Designing a minibinder against a Nocardia WXG100 protein

The target is a WXG100 family type VII secretion protein from Nocardia, or possibly one domain of it. Its binding site is a long, mostly helical surface where aliphatic and aromatic side chains are interspersed with charged ones.

Target sequence: MSDEVREFKVNLAQLEDLTARIRGFKEFASGYLAELDNKANALGSMWTGQAAAAYIEAHREWAVGAADVQDGLQAVQDATVRARESYSGAVTTNLRMLGR

The binder has 77 residues and forms two helices joined by a loop.

Starting design: EEEEEEEEEEEEEEILREKLEVMAKRVSRLKKVSKVFEPLAKKTDSPGGAILKIIKKKLKKLFRLIKRFLRELFDEE

Here is the predicted structure of the unmutated complex.
């Protein structure tokens, strides 16, 4: 008998662990990006003139990218939760098929 | 009914994989944008330059942690 079934399906415990890891990382990364944004804003207020303008523009571009990353992390978290819910339903169905 | 649930699991797994790939591309773009700060740091010598070096160091750590996180998610097997 091959291990194809094991390689094909992820058990519920692994999916719960994955969901928790993704949620924790999303919270960490979002906070880290927000902290960096705060530091970048504070730095921008220390300058005047053309150097400040160039920095403010570069920071604005960075902030857009950071928001895109945060949005991507949210999408990954949402997809992970949906996968876990789908897997949980499959497990319940399998138990019924086994006569439980 | 079992076939539908297995197709749903495969579809949801593929959706998750797609979202991870999109996120990885967005992280790569953010990393490129972050390098724009380096020329500005060289122009700013006093406290502004020092703060920008701290920001750069924290960004490098963040990208390393994101890379590790993504590698662990795609670790087989």
């Amino acid at each position: 008998m091959s291990d194809e079934v094991r390689e094909f399906k992820v058990n519920l415990a692994q999916l719960e662990d994955l969901t928790a890891r993704i949620r924790g990382f999303k919270e960490f990364a979002s906070g880290y990006l927000a902290e960096l944004d705060n530091k970048a804003n504070a730095l921008g207020s220390m300058w005047t003139g053309q150097a400040a303008a160039a920095y403010i523009e570069a920071h604005r571009e960075w902030a857009v990218g950071a928001a895109d990353v945060q949005d991507g992390l949210q999408a990954v978290q949402d997809a992970t939760v949906r996968a876990r819910e789908s897997y949980s339903g499959a497990v319940t169905t399998n138990l019924r098929m086994l006569g439980r | 009914e079992e076939e539908e649930e297995e197709e749903e699991e495969e579809e949801e797994e593929e959706i998750l994989r797609e979202k991870l790939e999109v996120m990885a591309k967005r992280v790569s773009r953010l990393k490129k944008v972050s390098k724009v700060f380096e020329p500005l740091a060289k122009k700013t010598d006093s406290p502004g330059g020092a703060i920008l070096k701290i920001i750069k160091k924290k960004l490098k750590k963040l990208f390393r942690l994101i890379k590790r996180f993504l590698r662990e998610l795609f670790d087989e097997e």

All structures here are computed, as is every verdict on whether a change helps, harms or maintains binding; nothing was measured. Each round applies one or more substitutions to the incumbent, the best design so far, and they carry forward only if the variant scores above it. Substitutions always refer to binder residues.

1. E10R, L16D and R26H, all in helix 1, together score far below the starting design. Binder L16 had rested against target A79 and T80, and binder R26 had hydrogen-bonded to the backbone of target D68, while position 10 had no stable partner. Placing a charged aspartate against a largely nonpolar patch is a plausible cause, but the variant cannot be placed reliably and the three effects cannot be separated.

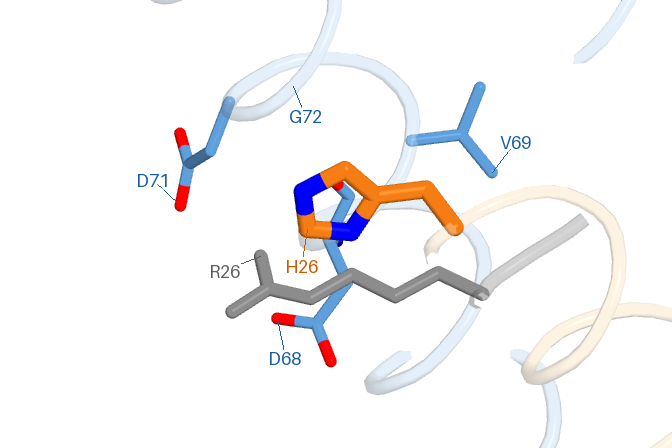
R26H near target D68, V69, D71 and G72, with the old side chain gray, the new one orange and target residues blue. Each close-up shows one of several predicted models, with close polar atoms joined by dashes; some don't hold up in repeat predictions, and the text doesn't count them.

2. E5Q, I66M and F69G score far below the incumbent, leaving the binding geometry uncertain. Binder E5 had touched target A90 and T93. In helix 2, I66 and F69 had shared target F25, with the phenylalanine also reaching target I22. Glycine removes that ring and tends to destabilize helices, making it the likeliest, though unproven, cause.

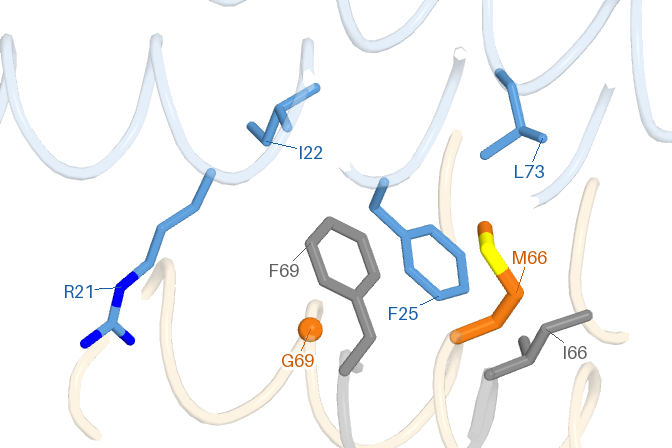
F69G and I66M, laid onto the earlier pose, with target R21, I22, F25 and L73.

3. E12I, in helix 1, scores level with the incumbent and is not kept. Isoleucine retains contact with target A83 but gives up the salt bridge to target R82, suggesting that this charge pair is dispensable.

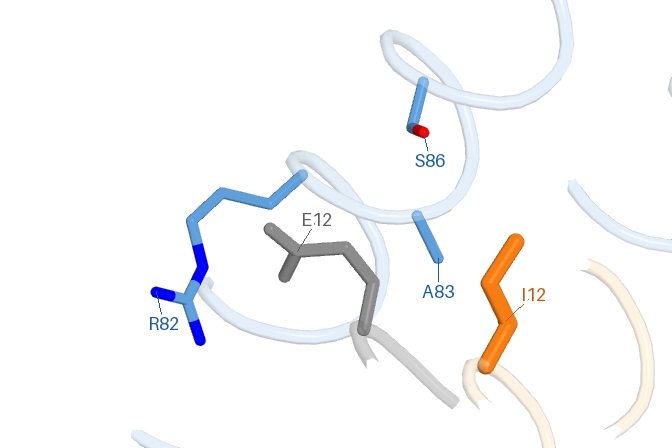
E12I beside target R82, A83 and S86.

4. With E9L, E12V and L20R in helix 1, the design scores about the same as the incumbent. The new leucine still meets target Y87, and valine keeps target A83 without the salt bridge. Arginine loses the contact with target V76, and neighboring binder K19 disengages too. These effects may be small or may cancel.

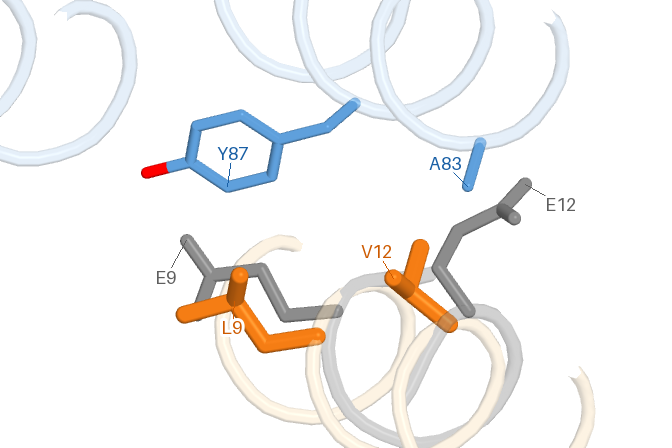
E9L and E12V with target A83 and Y87, the old binder laid onto the new pose.

5. L16I, L20F and L30V score far below the incumbent. These helix 1 leucines had covered a strip of the target from W62 to T80, with binder L30 nestled among target W62, G65, A66 and V69. The replacements remain hydrophobic, so altered shape or the lower helix propensity of beta-branched residues may be responsible, though no dependable model of the complex emerges.

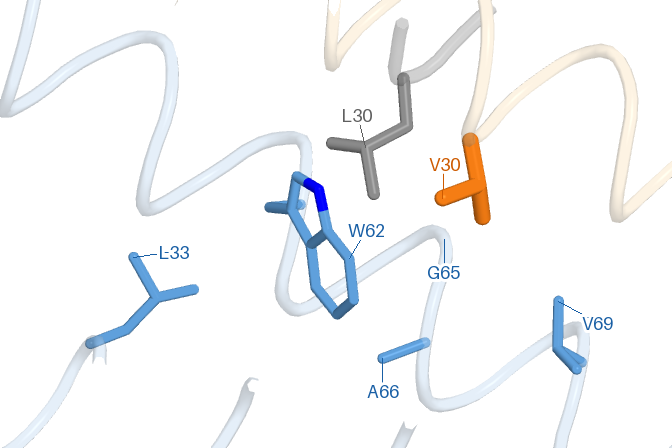
L30V among target L33, W62, G65, A66 and V69.

6. L59Y, in helix 2, scores far below the incumbent on its own. Leucine had fitted against target L36 and W62. The variant has no trustworthy placement, but a reasonable inference is that this nonpolar spot cannot accommodate a larger ring bearing a hydroxyl.

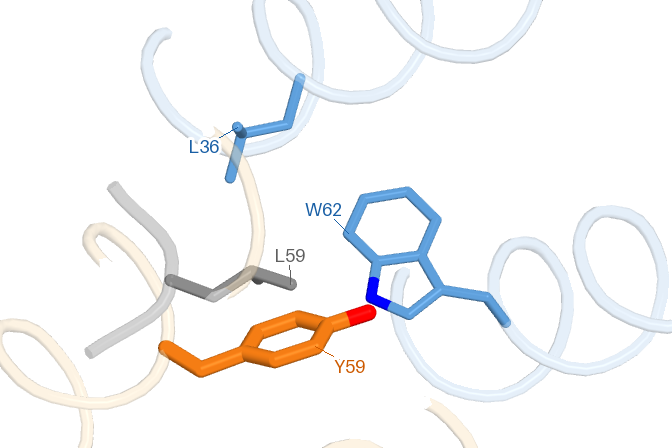
L59Y, laid onto the earlier pose, beside target L36 and W62.

7. F37Y, late in helix 1, scores on a par with the incumbent. The ring stays against target Y55, A58, H59 and W62, and adds hydrogen bonds to target Y55 and H59. Those bonds may merely repay the cost of taking the hydroxyl out of water.

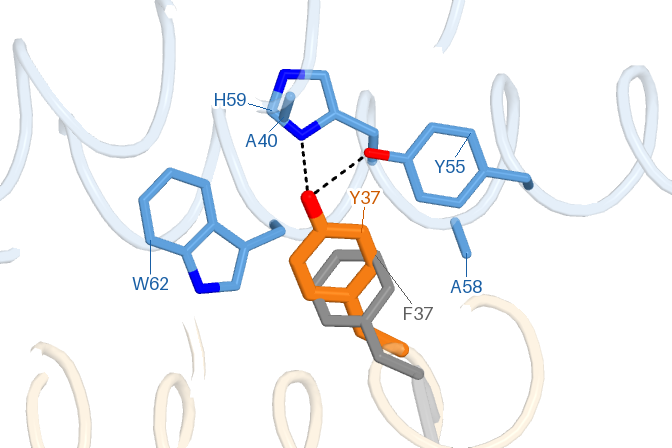
F37Y with target Y55, A58, H59 and W62.

8. L65Y, in helix 2, scores level with the incumbent, which is still the starting design. Leucine had leaned on target F28, whereas tyrosine only grazes target R21. The contacts do not explain why that loss is tolerated.

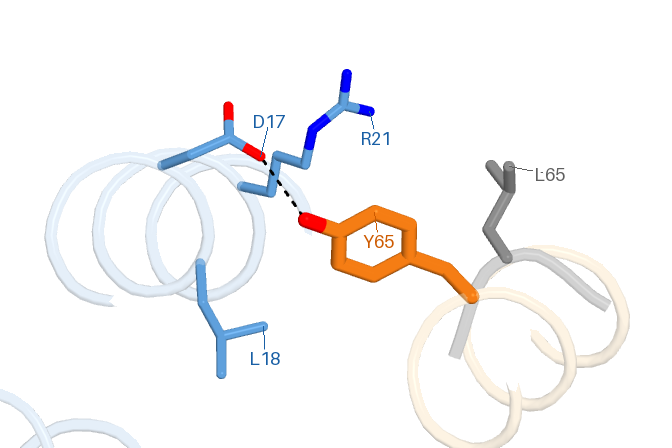
L65Y near target D17, L18 and R21, the old binder laid onto the new pose.

9. M23L scores above the incumbent and is carried forward. In the middle of helix 1, leucine keeps methionine's contacts with target G72, L73 and V76 and adds target V69. Glycine leaves a hollow on a helix surface, and the branched, less flexible leucine probably fills this one more snugly.

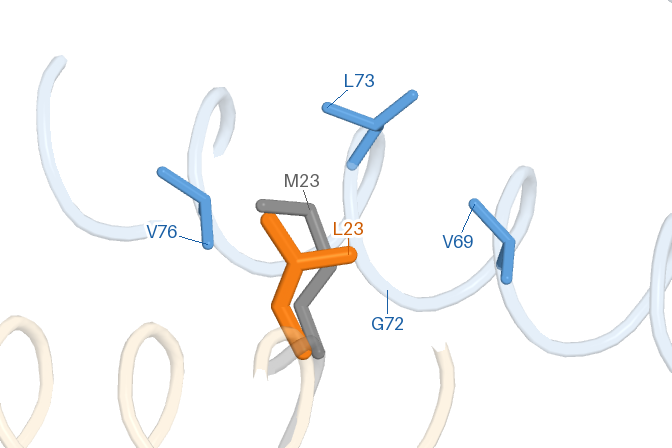
M23L against target V69, G72, L73 and V76.

10. L62F, in helix 2, scores above the incumbent and joins M23L. Phenylalanine preserves the contacts with target Y32 and L33 and extends to target A29. The small alanine apparently leaves room for a ring, allowing more nonpolar surface to be buried.

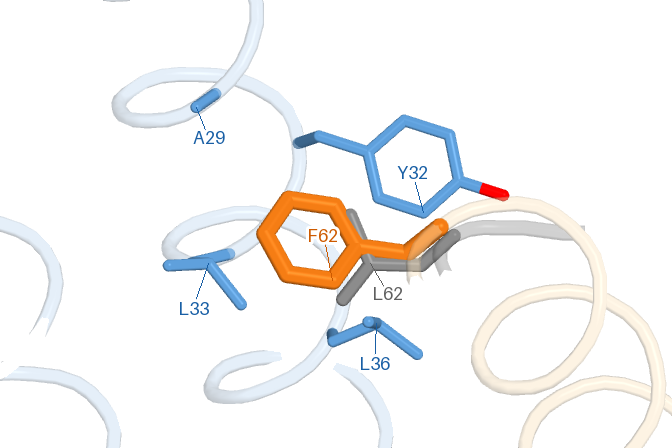
L62F among target A29, Y32, L33 and L36.

11. The combination of E13L, L40M and E77V scores above the incumbent, and all three stay. Near the end of helix 1, leucine 40 had touched target Y55; methionine also reaches target A54 and A58. The two glutamates had no stable partners, whereas binder L13 brushes target L15 and A83, and the terminal valine brushes target L18. Broader nonpolar coverage may explain the gain, but no single substitution can claim it.

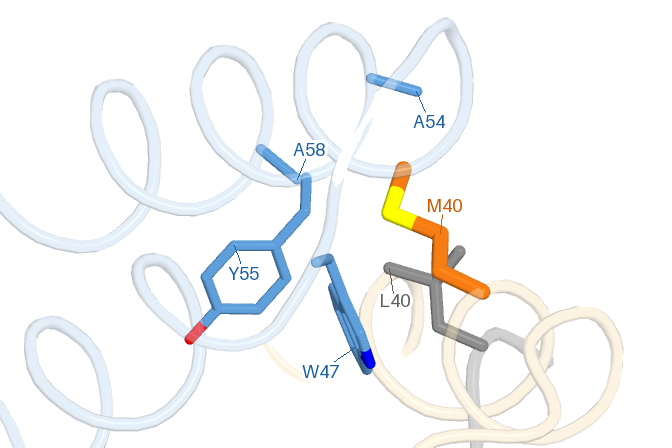
L40M beside target W47, A54, Y55 and A58.

12. E9L, G48A and K56S score above the incumbent and are adopted together. Glutamate 9 had met only target Y87, while leucine also engages target F8, A83 and S86. At the start of helix 2, alanine settles against target W47 and may steady the helix better than glycine. Position 56 makes no lasting contact either way. E9L also appeared in round 4 without a net gain, so any benefit may depend on the substitutions around it.

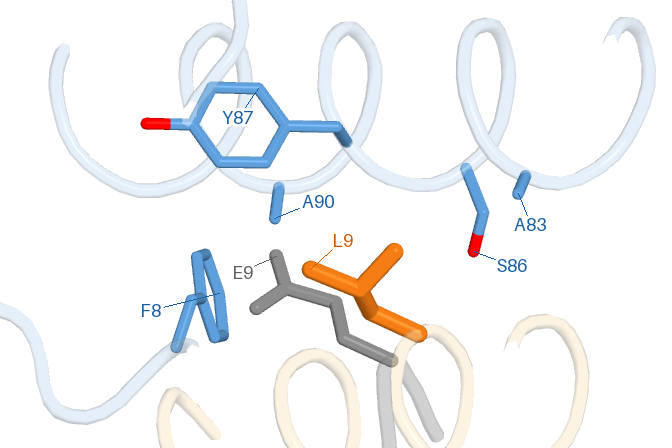
E9L with target F8, A83, S86, Y87 and A90.

13. E2L, I55Y and I66Y score below the incumbent and are discarded. The leucine, near the binder's N terminus, picks up target T93. In helix 2, the tyrosine at 55 trades target K39 and A40 for L36, and the one at 66 keeps target F25 while adding V69. Bulky, polar-tipped rings may fit poorly despite the new contacts, though the responsible position is unknown.

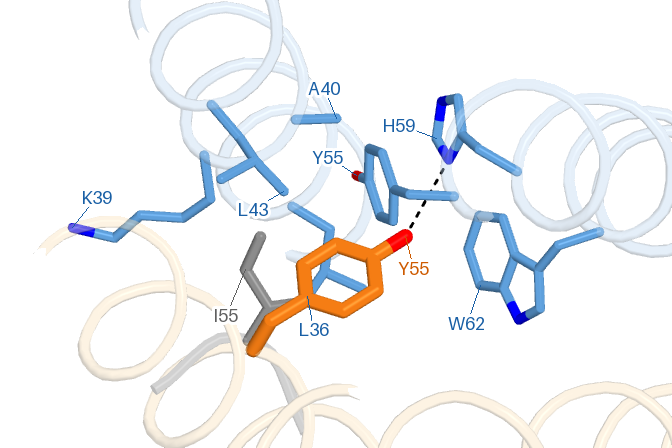
Binder I55Y amid target L36, K39, A40, L43, Y55 and W62.

14. K58W, in helix 2, scores about even with the incumbent. Tryptophan retains the backbone hydrogen bond to target Y32 and the contacts with target Y32 and L36. It also reaches target K39, but binder I55 loses target A40, perhaps offsetting that addition.

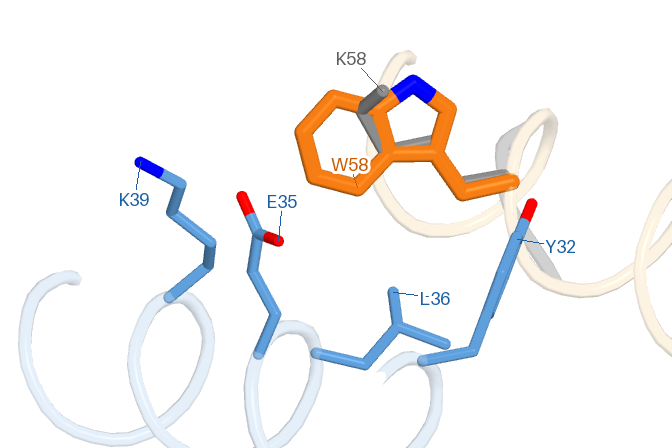
K58W beside target Y32, E35, L36 and K39.

15. With E72L, late in helix 2, the design scores level with the incumbent. A salt bridge to target R21 becomes a glancing contact. As in round 3, the charge pair seems to contribute little, possibly because water competes for both partners.

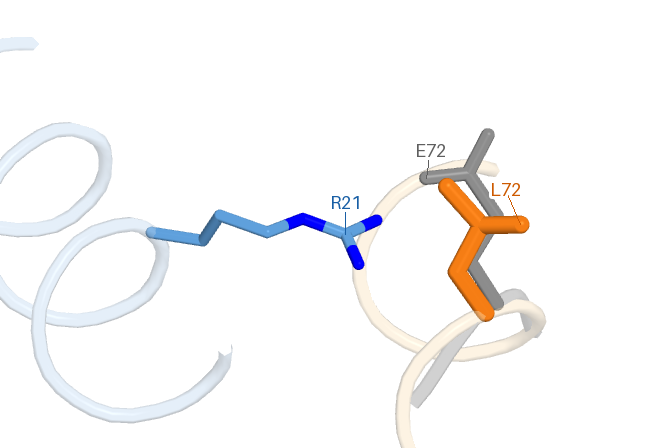
E72L next to target R21.

16. E2N, E12V and I55L together score much the same as the incumbent. Asparagine gains a hydrogen bond to target N94, valine stays against target R82 and A83 without the salt bridge, and leucine reproduces isoleucine's contacts with target K39 and A40. Largely unchanged packing may account for the tie.

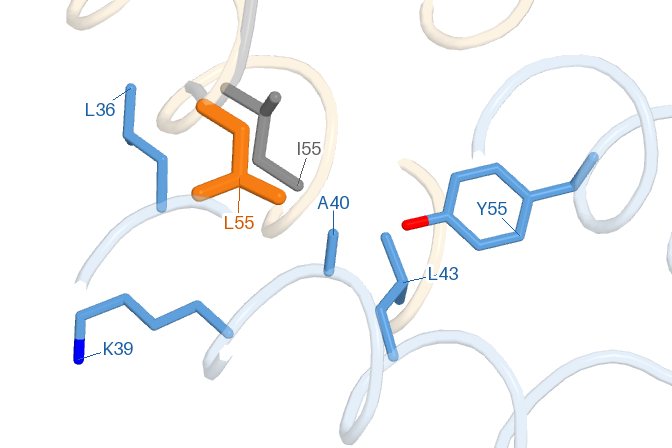
Binder I55L among target L36, K39, A40, L43 and Y55.

17. K58R scores on a par with the incumbent, so lysine stays. Arginine preserves the interactions with target Y32 and L36 and forms a salt bridge with target E35, but also lies against the positively charged target K39. Attraction and repulsion may roughly balance.

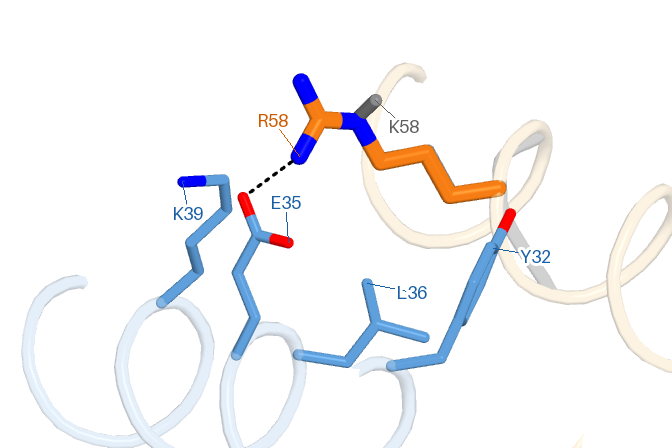
K58R with target Y32, E35, L36 and K39.

The best design is the one from round 12, carrying E9L, E13L, M23L, L40M, G48A, K56S, L62F and E77V. It scores far above the starting design, and its interface is predicted with confidence.

Final design: EEEEEEEELEEELEILREKLEVLAKRVSRLKKVSKVFEPMAKKTDSPAGAILKIISKKLKKFFRLIKRFLRELFDEV

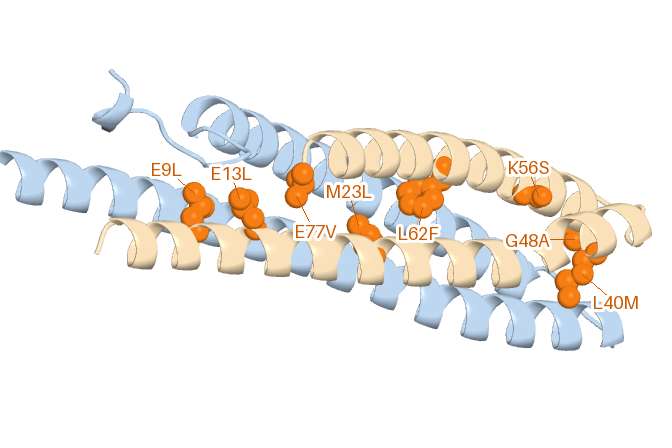
The final complex, with the target pale blue, the binder pale orange and side chains that differ from the start as orange spheres.

Against this target, the predictions favor a long, closely fitted hydrophobic face on both binder helices. On helix 1, that means leucine at 23 over target G72 and V69, flanked by the original leucines at 16 and 30, and an aromatic ring at 37 beside target Y55 and W62. On helix 2, it means leucine at 59 against target L36 and W62, phenylalanine at 62 over target A29, and the original I66 and F69 around target F25. Nonpolar residues at binder positions 9, 13, 40, 48 and 77 are also favored, although their support comes only from combined substitutions.

Binder positions 12, 58, 65 and 72 tolerate the alternatives tried, and neither adding hydrogen bonds at 37 nor gaining or losing a salt bridge noticeably changes predicted binding. The clearest thing to avoid is tyrosine at binder position 59. The combined rounds also caution against aspartate at 16, glycine at 69, tyrosines at 55 and 66, and reshaping several helix 1 leucines at once. Overall, the predictions favor nonpolar side chains sized to the space the target offers.